User: The target is the toxin CcdB from Mesorhizobium, and the binder is a nanobody. Each chain is numbered straight through from its first residue.
Target sequence: MARYDVFAGRVEGSYLLDVQSDLLDDFKTRVVIPLLPITMTPPPMRKLHPILEINGRKLIMATHLIATVPAKELGESRLNITRHHDDIVAALDMLFQGF
Starting nanobody: QVQLQESGGGLVQAGGSLRLSCAASERISRFAVMGWFRQGPGKEREFAAAILQVFLTTYYADSVKGRFTISRDNDKNTVYLQMNSLKPDDTAVYYCAATKKLPNLEHPSEDDFDYWGQGTQVTVSS

Structure prediction before any mutation:
């Protein structure tokens, strides 16, 4: 598992984004954020809820729904979105720092 | 057109158990939240339990916490409410409810849910 790996979500059309540092790979848990269909969410908050394009689909990163899950429940990585690093980090900064 | 159908209600002695089922006409993975409300005689309809499908997180009203368990079977398109240690005060019509949009589950309200079943009667005798 690597940071910014994307796994299948439990809701149709959703995914889980792994935001945990690679330095913490020995833990049996991963910190994840849901990537949700736009139709499922309230209007996104600027910076906190970036809209990410993944394989031609636009998904909202529901950063406030950050959670820890058992690593064994994540399945296989579907892709890695390191190219979205700046948007992801800005969202995490907004969640934790407010700016 | 989404349809929800409850079943499993009936008459039960106090201290007994029942399991309610709610069958959905489409895949339950299309809903963000599914849950149960109930309306006792002469009372307003009140929240009982919900499951947030993103992480399968469960929420319960204080009056049922520890006695009721919500669960789902994705393959059967069904949500369940296991009701244990039933009390006469649990007598109500139980409604299945669902929404495709994320509600405020800290303070669940009828207005947060878009789809409703017809209800199933649960009667708990002394």
The structures and binding effects here are all computed, not measured, and may be mistaken. The first variant is R30Y/F55D. What do those two residues do beforehand, and how does it fare?

Reply: In the nanobody's CDR1, Arg30 lies against the target's Glu12 and forms a salt bridge with it. Phe55, in CDR2, sits among the target's Leu16, Val32, Pro34, Ala67 and Val69. The variant is predicted to bind far worse, so the start remains the best design so far. Neither new side chain has a reliably modelled position. F55D puts a charge where the surroundings are greasy, a likely problem, but R30Y came with it and the two can't be separated.

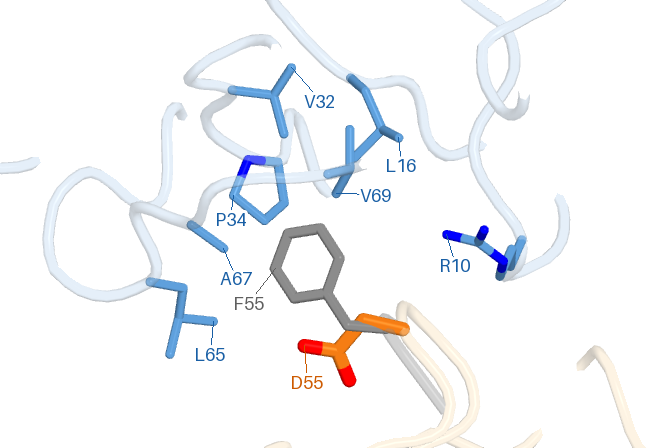
F55D, laid onto the earlier design's pose, with the old side chain in gray, the new one in orange and target residues including Leu16, Val32, Pro34 and Val69 in blue. Dashes in these pictures mark polar contacts in a single prediction; some don't hold up in repeat predictions, and the text doesn't count them.

User: Next is K100Y, in CDR3. What does Lys100 touch, and does Tyr do better?

Reply: Lys100 only grazes the target's Thr39 and Met40. The swap is predicted to strengthen binding, and Tyr100 is carried forward. Yet Tyr100 has just a marginal contact with Met40. The visible gain is elsewhere: the binder's Ser29 picks up an additional hydrogen bond to the target's Glu12. The contacts at position 100 don't explain the improvement.

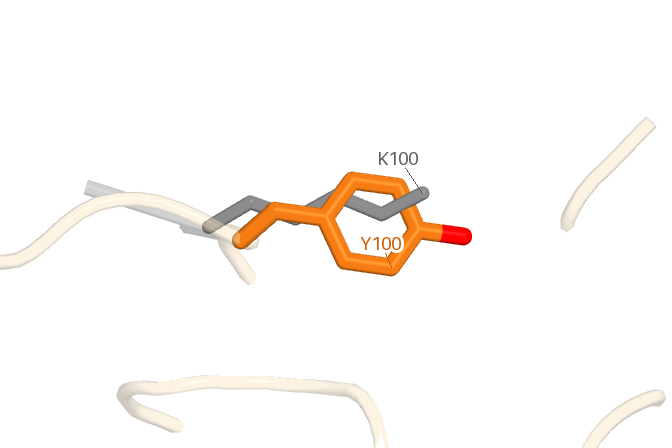
K100Y in CDR3, with no target residue close enough to be drawn.

User: Now S29V/K101I, on top of Tyr100. What is at stake?

Reply: Ser29, in CDR1, holds the target's Glu12 through a backbone-to-backbone hydrogen bond and the additional one. Lys101, in CDR3, lightly meets the target's Thr39 and Met40. The variant is predicted to be severely damaging and is dropped. The model places neither new side chain with confidence. Val's side chain cannot hydrogen-bond as Ser's can, which may matter, but this pair alone doesn't say which swap does the harm.

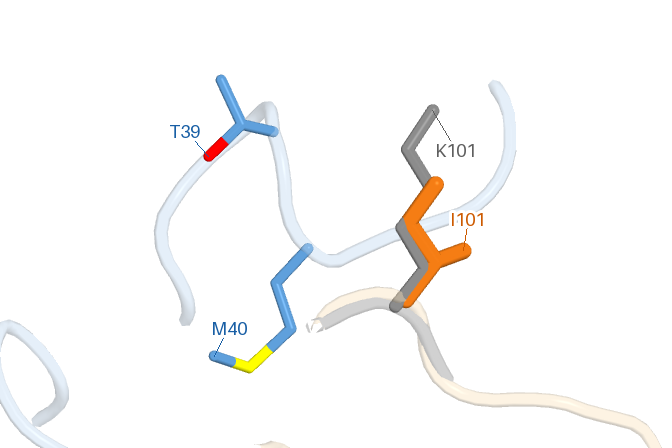
K101I from the double variant, laid onto the earlier design's pose, near the target's Thr39 and Met40.

User: Then try K101I alone, with Ser29 kept. Is it harmless by itself?

Reply: Lys101 starts from the same light contact with the target's Thr39 and Met40. On its own, K101I is still predicted to weaken binding greatly, so Lys101 stays. That makes this swap enough to spoil the design, while S29V remains untested alone. Ile101 has no dependable position, so the contacts give no clear cause; trading a charged side chain for a greasy one may simply suit this spot poorly.

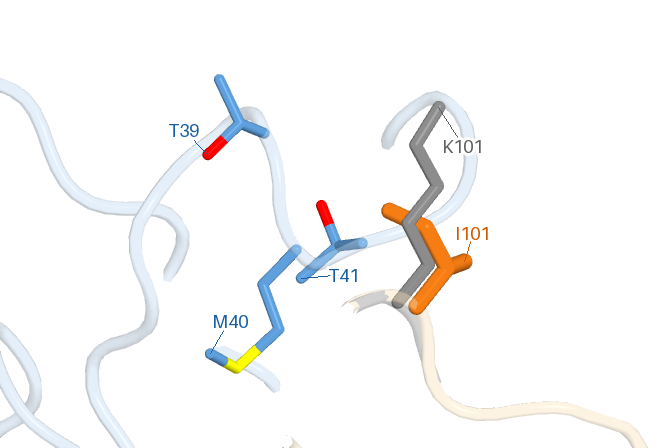
K101I alone, laid onto the earlier design's pose, near the target's Thr39, Met40 and Thr41.

User: What about Y100K/D114A? One swap restores the starting Lys, and the other is late in CDR3.

Reply: Tyr100 has its marginal contact with the target's Met40, and Asp114 has no steady contact with the target at all. Even so, the variant is predicted to bind far worse, and both swaps are rejected. Neither new residue can be placed reliably. Asp114 might help hold the loop in shape, but that is a guess, and the pair doesn't isolate it.

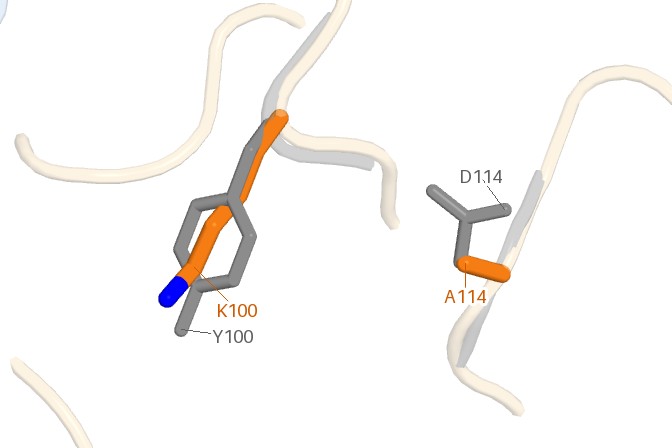
Y100K/D114A, laid onto the earlier design's pose, with no target residue close enough to be drawn.

User: R30K/V54I changes little chemically: Lys for Arg in CDR1, Ile for Val in CDR2. Does it matter?

Reply: Arg30 rests against the target's Glu12, and Val54 against the target's Pro34. The variant is predicted to be advantageous, and both swaps join the best design so far. Lys30 keeps a positive charge beside Glu12. Ile54 still covers Pro34, now reaches the target's Leu36 too, and its backbone hydrogen-bonds to the target's Arg10. One blemish appears: the binder's Arg72 comes near Arg10, like charge facing like. The larger greasy side chain at 54 is a plausible source of the gain, though the swaps were not tested apart.

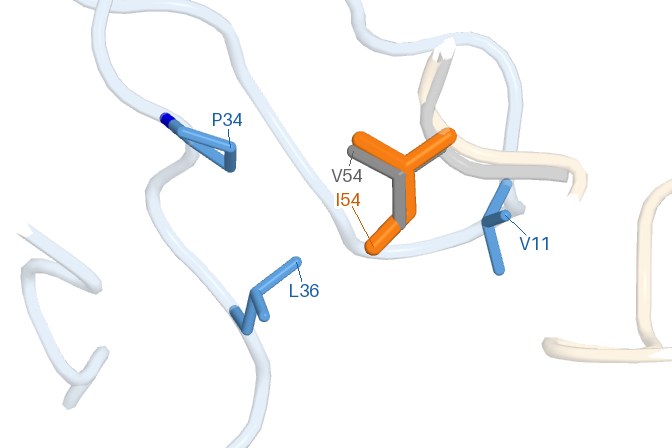
V54I in CDR2, beside the target's Val11, Pro34 and Leu36.

User: Since the target's Glu12 is acidic, how about S29R?

Reply: Ser29 has its backbone pairing with Glu12 plus the additional hydrogen bond. Despite the opposite charges, S29R is predicted to be highly damaging, and Ser29 stays. Arg29 has no trustworthy position. Its bulk is the likelier problem, since a much larger side chain may not fit where Ser sits close to the target.

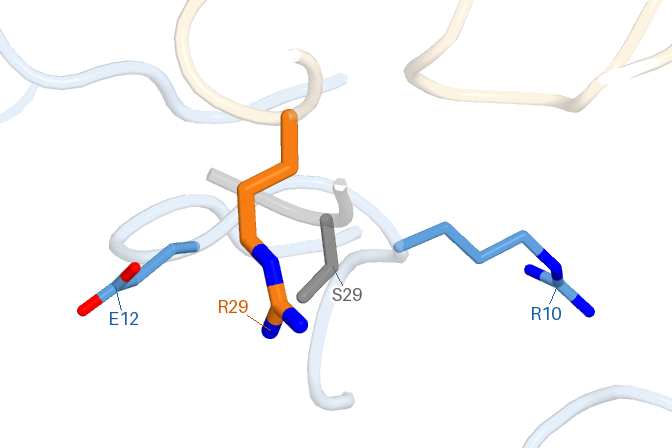
S29R in CDR1, near the target's Arg10 and Glu12.

User: Next, F31V/F55W. One Phe shrinks and the other becomes a larger aromatic.

Reply: Phe31, in CDR1, has slight contact with the target's Val11. Phe55 still fills its greasy site among Leu16, Val32, Pro34, Ala67 and Val69. This variant is predicted to bind much worse, so both Phe residues remain. Neither replacement settles into a confident position. Trp is also greasy and aromatic, so its extra size may be the trouble at 55, but F31V could share the blame.

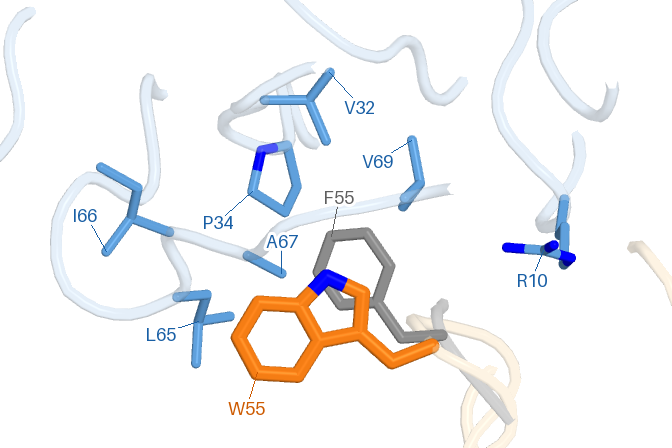
F55W, laid onto the earlier design's pose, among target residues including Val32, Pro34, Ala67 and Val69.

User: A32I enlarges a small CDR1 residue. What does Ala32 do, and is there room?

Reply: Ala32 lies against the target's Met40. The swap is predicted to strengthen binding, and Ile32 is carried forward. Ile32 keeps the Met40 contact, and the binder's Ser29 now also sits snugly against the target's Glu12. A larger greasy side chain probably offers Met40 more surface to cover.

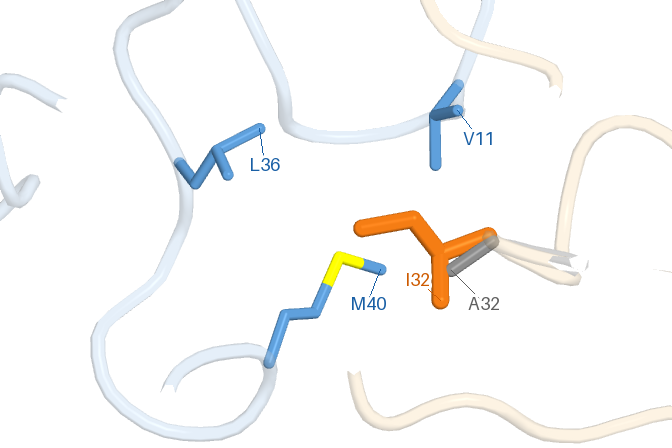
A32I in CDR1, near the target's Val11, Leu36 and Met40.

User: Back to 101 with K101L. Could Leu use the target's Met40 better than Ile did?

Reply: Lys101 has only its light touch on the target's Thr39 and Met40. K101L is predicted to weaken binding greatly, and Lys101 stays. Leu101 does gain a firm contact with Met40, but other contacts go: Ser29 loses its additional hydrogen bond and its close fit to the target's Glu12, and Ile54 loses its backbone hydrogen bond to the target's Arg10. The local gain seems to cost more than it returns.

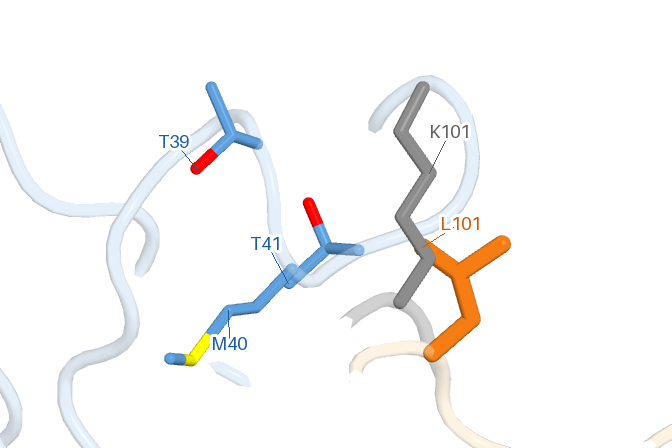
K101L in CDR3, near the target's Thr39, Met40 and Thr41.

User: I32L/L56I exchanges Leu and Ile at two places. Are they interchangeable here?

Reply: Ile32 lies against the target's Met40, and Leu56, in CDR2, against the target's Arg10. The variant is predicted to be strongly damaging, so neither swap is kept. Leu32 retains only faint contact with Met40 and the target's Val11, while Ile56 still covers Arg10. Leu and Ile match in size and greasiness, so side-chain shape at 32 may be what counts, though L56I is not cleared.

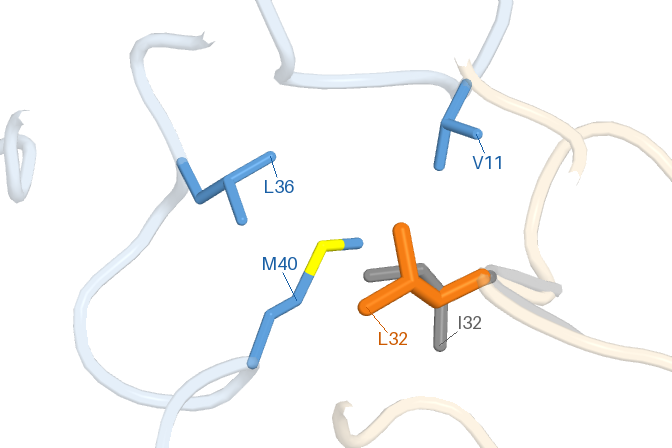
I32L in CDR1, near the target's Val11, Leu36 and Met40.

User: What does E110A do? Glu110 is in CDR3.

Reply: Glu110 has no steady contact with the target. The swap is predicted to be tolerated, with binding about unchanged, so the best design so far keeps Glu110. Ala110 makes no steady contact either, which fits the flat result.

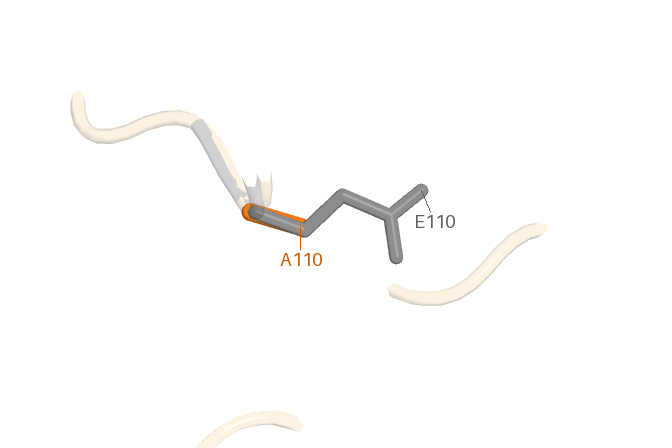
E110A in CDR3, with no target residue close enough to be drawn.

User: Does E110A rescue K101L if the two are combined?

Reply: The old residues are as before: Lys101 just reaches the target's Thr39 and Met40, and Glu110 reaches nothing steadily. K101L/E110A is predicted to bind far worse, and is set aside. Leu101 leans on the target's Met40 and Thr41, while Ala110 stays out of contact. E110A alone is neutral and K101L alone is harmful, so K101L probably accounts for the loss.

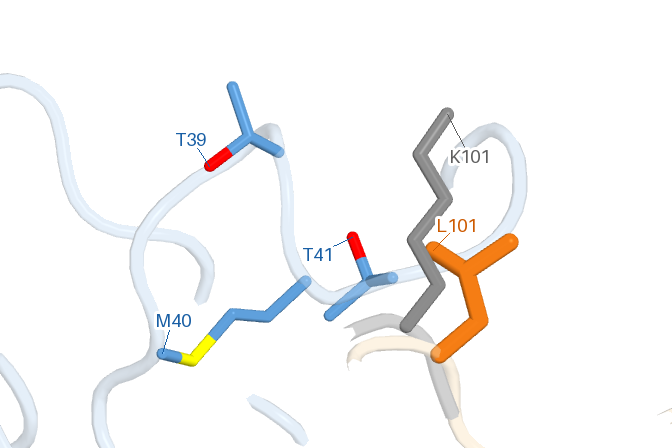
K101L from the double variant, near the target's Thr39, Met40 and Thr41.

User: How about a polar residue at 101 and a charged one beside it, K101N/L102R?

Reply: Lys101 has its light contacts, while Leu102 forms a backbone-to-backbone hydrogen bond with the target's Met40. The variant is predicted to be severely damaging, and both original residues stay. Neither Asn101 nor Arg102 is positioned reliably. Exchanging greasy Leu for large, charged Arg may disturb this stretch, but the two swaps can't be told apart.

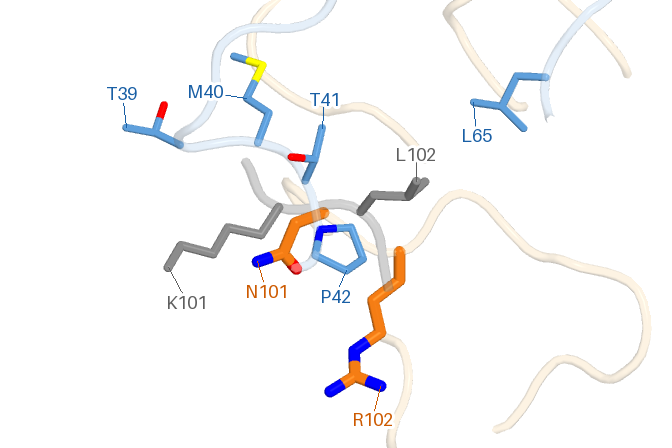
K101N/L102R in CDR3, near the target's Thr39, Met40, Thr41, Pro42 and Leu65.

User: Y100K/K101T moves the Lys one place along. Does that hurt?

Reply: Tyr100 skims the target's Met40, and Lys101 skims Thr39 and Met40. The variant is predicted to bind about equally well, so the best design so far doesn't change. Lys100 and Thr101 both make light contacts with Thr39 and Met40, and Thr101 also with the target's Thr41. Ser29 loses its close fit to the target's Glu12, and Ile32 its contact with Met40, yet no net cost is predicted. One possible reading is that a single Lys at either 100 or 101 is enough.

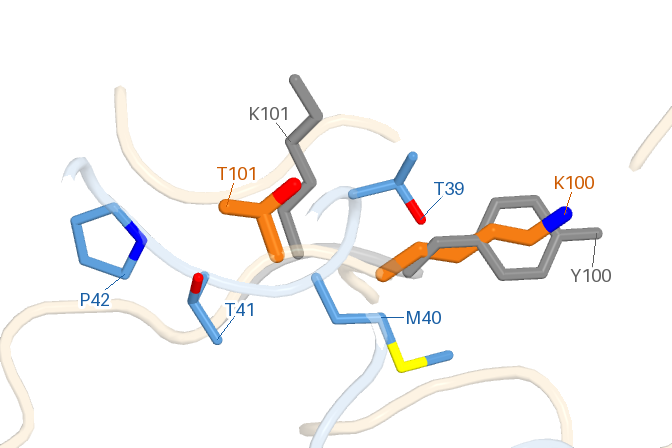
Y100K/K101T in CDR3, near the target's Thr39, Met40, Thr41 and Pro42.

User: And Q53M, in CDR2?

Reply: Gln53 brushes the target's Arg10 and Val11. The swap is predicted to be tolerated, making no real difference, and Gln53 is retained. Met53 brushes the same two residues, so exchanging a polar side chain for a greasy one matters little at this edge.

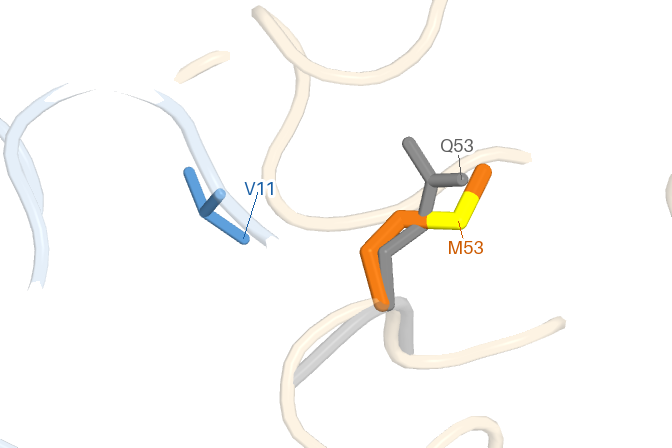
Q53M in CDR2, near the target's Val11.

User: Position 29 again, with S29W. Would an aromatic work there?

Reply: Ser29 now has both hydrogen bonds to the target's Glu12 and a close fit against it. S29W is predicted to weaken binding greatly, and Ser29 stays. Trp29 has no confident position. As with Arg, the side chain is probably too large for this spot.

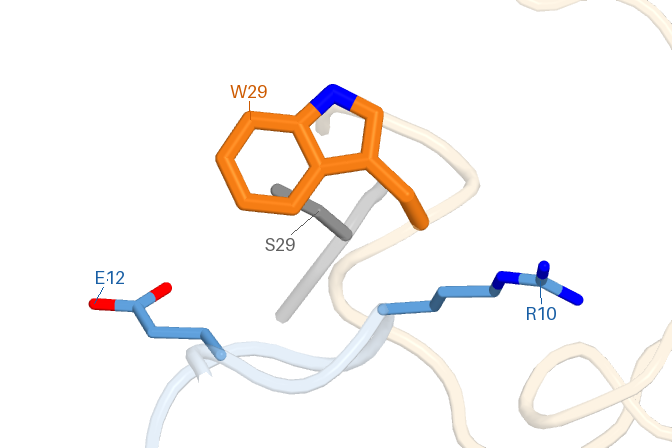
S29W in CDR1, near the target's Arg10 and Glu12.

User: What about K30W/I54M?

Reply: Lys30 lies against the target's Glu12. Ile54 covers the target's Pro34 and Leu36, and its backbone hydrogen-bonds to Arg10. The variant is predicted to be very damaging, and neither swap is adopted. Trp30 and Met54 keep those same contacts, but the whole pose shifts, and Ser29 and Ile32 lose their close contacts with Glu12 and Met40. Losing a positive charge beside acidic Glu12 may contribute, though the pair leaves that unproven.

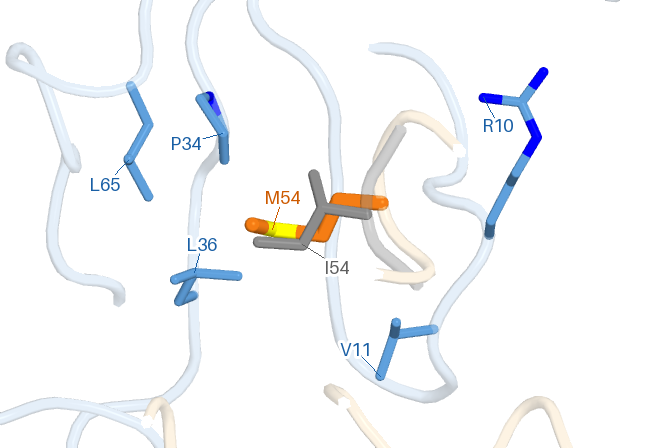
I54M in CDR2, near the target's Arg10, Val11, Pro34, Leu36 and Leu65.

User: So which design comes out on top overall?

Reply: The one reached with A32I. It carries R30K, A32I, V54I and K100Y, and is predicted to bind far better than the start.
Final nanobody: QVQLQESGGGLVQAGGSLRLSCAASERISKFIVMGWFRQGPGKEREFAAAILQIFLTTYYADSVKGRFTISRDNDKNTVYLQMNSLKPDDTAVYYCAATYKLPNLEHPSEDDFDYWGQGTQVTVSS

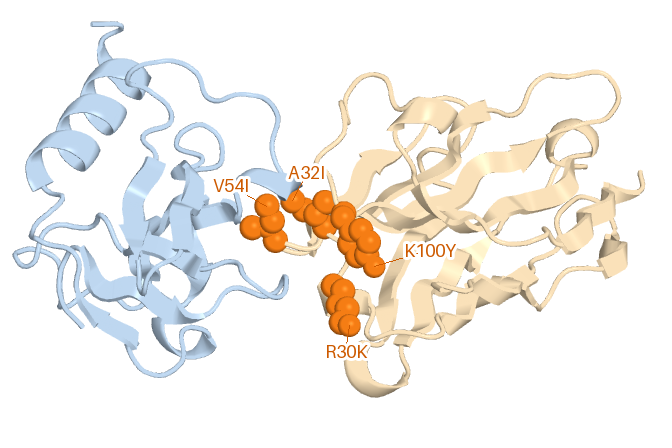
The whole final complex, target in pale blue and binder in pale orange, with the side chains that differ from the start as orange spheres.

User: What does this target want from a binder?

Reply: The predictions favor a greasy core with a small, polar and positive rim. At the core, Phe55 sits among the target's Leu16, Val32, Pro34, Ala67 and Val69; keep it, since both variants that replaced it, with Asp or Trp, fared badly, though each carried a second swap. Beside it, position 54 favors a branched greasy residue, Ile, over the target's Pro34 and Leu36. Position 32 wants Ile against Met40, with Leu a doubtful substitute.

Around the target's acidic Glu12, keep Ser at 29: Arg and Trp each fail alone, and Val fails in company. A positive residue at 30 looks sensible, and Lys serves in the best design. Avoid adding positive charge near the target's Arg10, where the binder's Arg72 is already close; that is general chemistry, not something a variant tested.

In CDR3, leave Leu102 in place, as its backbone pairs with Met40. Avoid Ile or Leu at 101, even where Leu gains contact. Thr is tolerated there when Lys sits at 100, and Tyr at 100 works with Lys at 101. Positions 53 and 110 look free to vary, at least to Met and Ala. Asp114 deserves caution, because its one replacement came in a failed pair.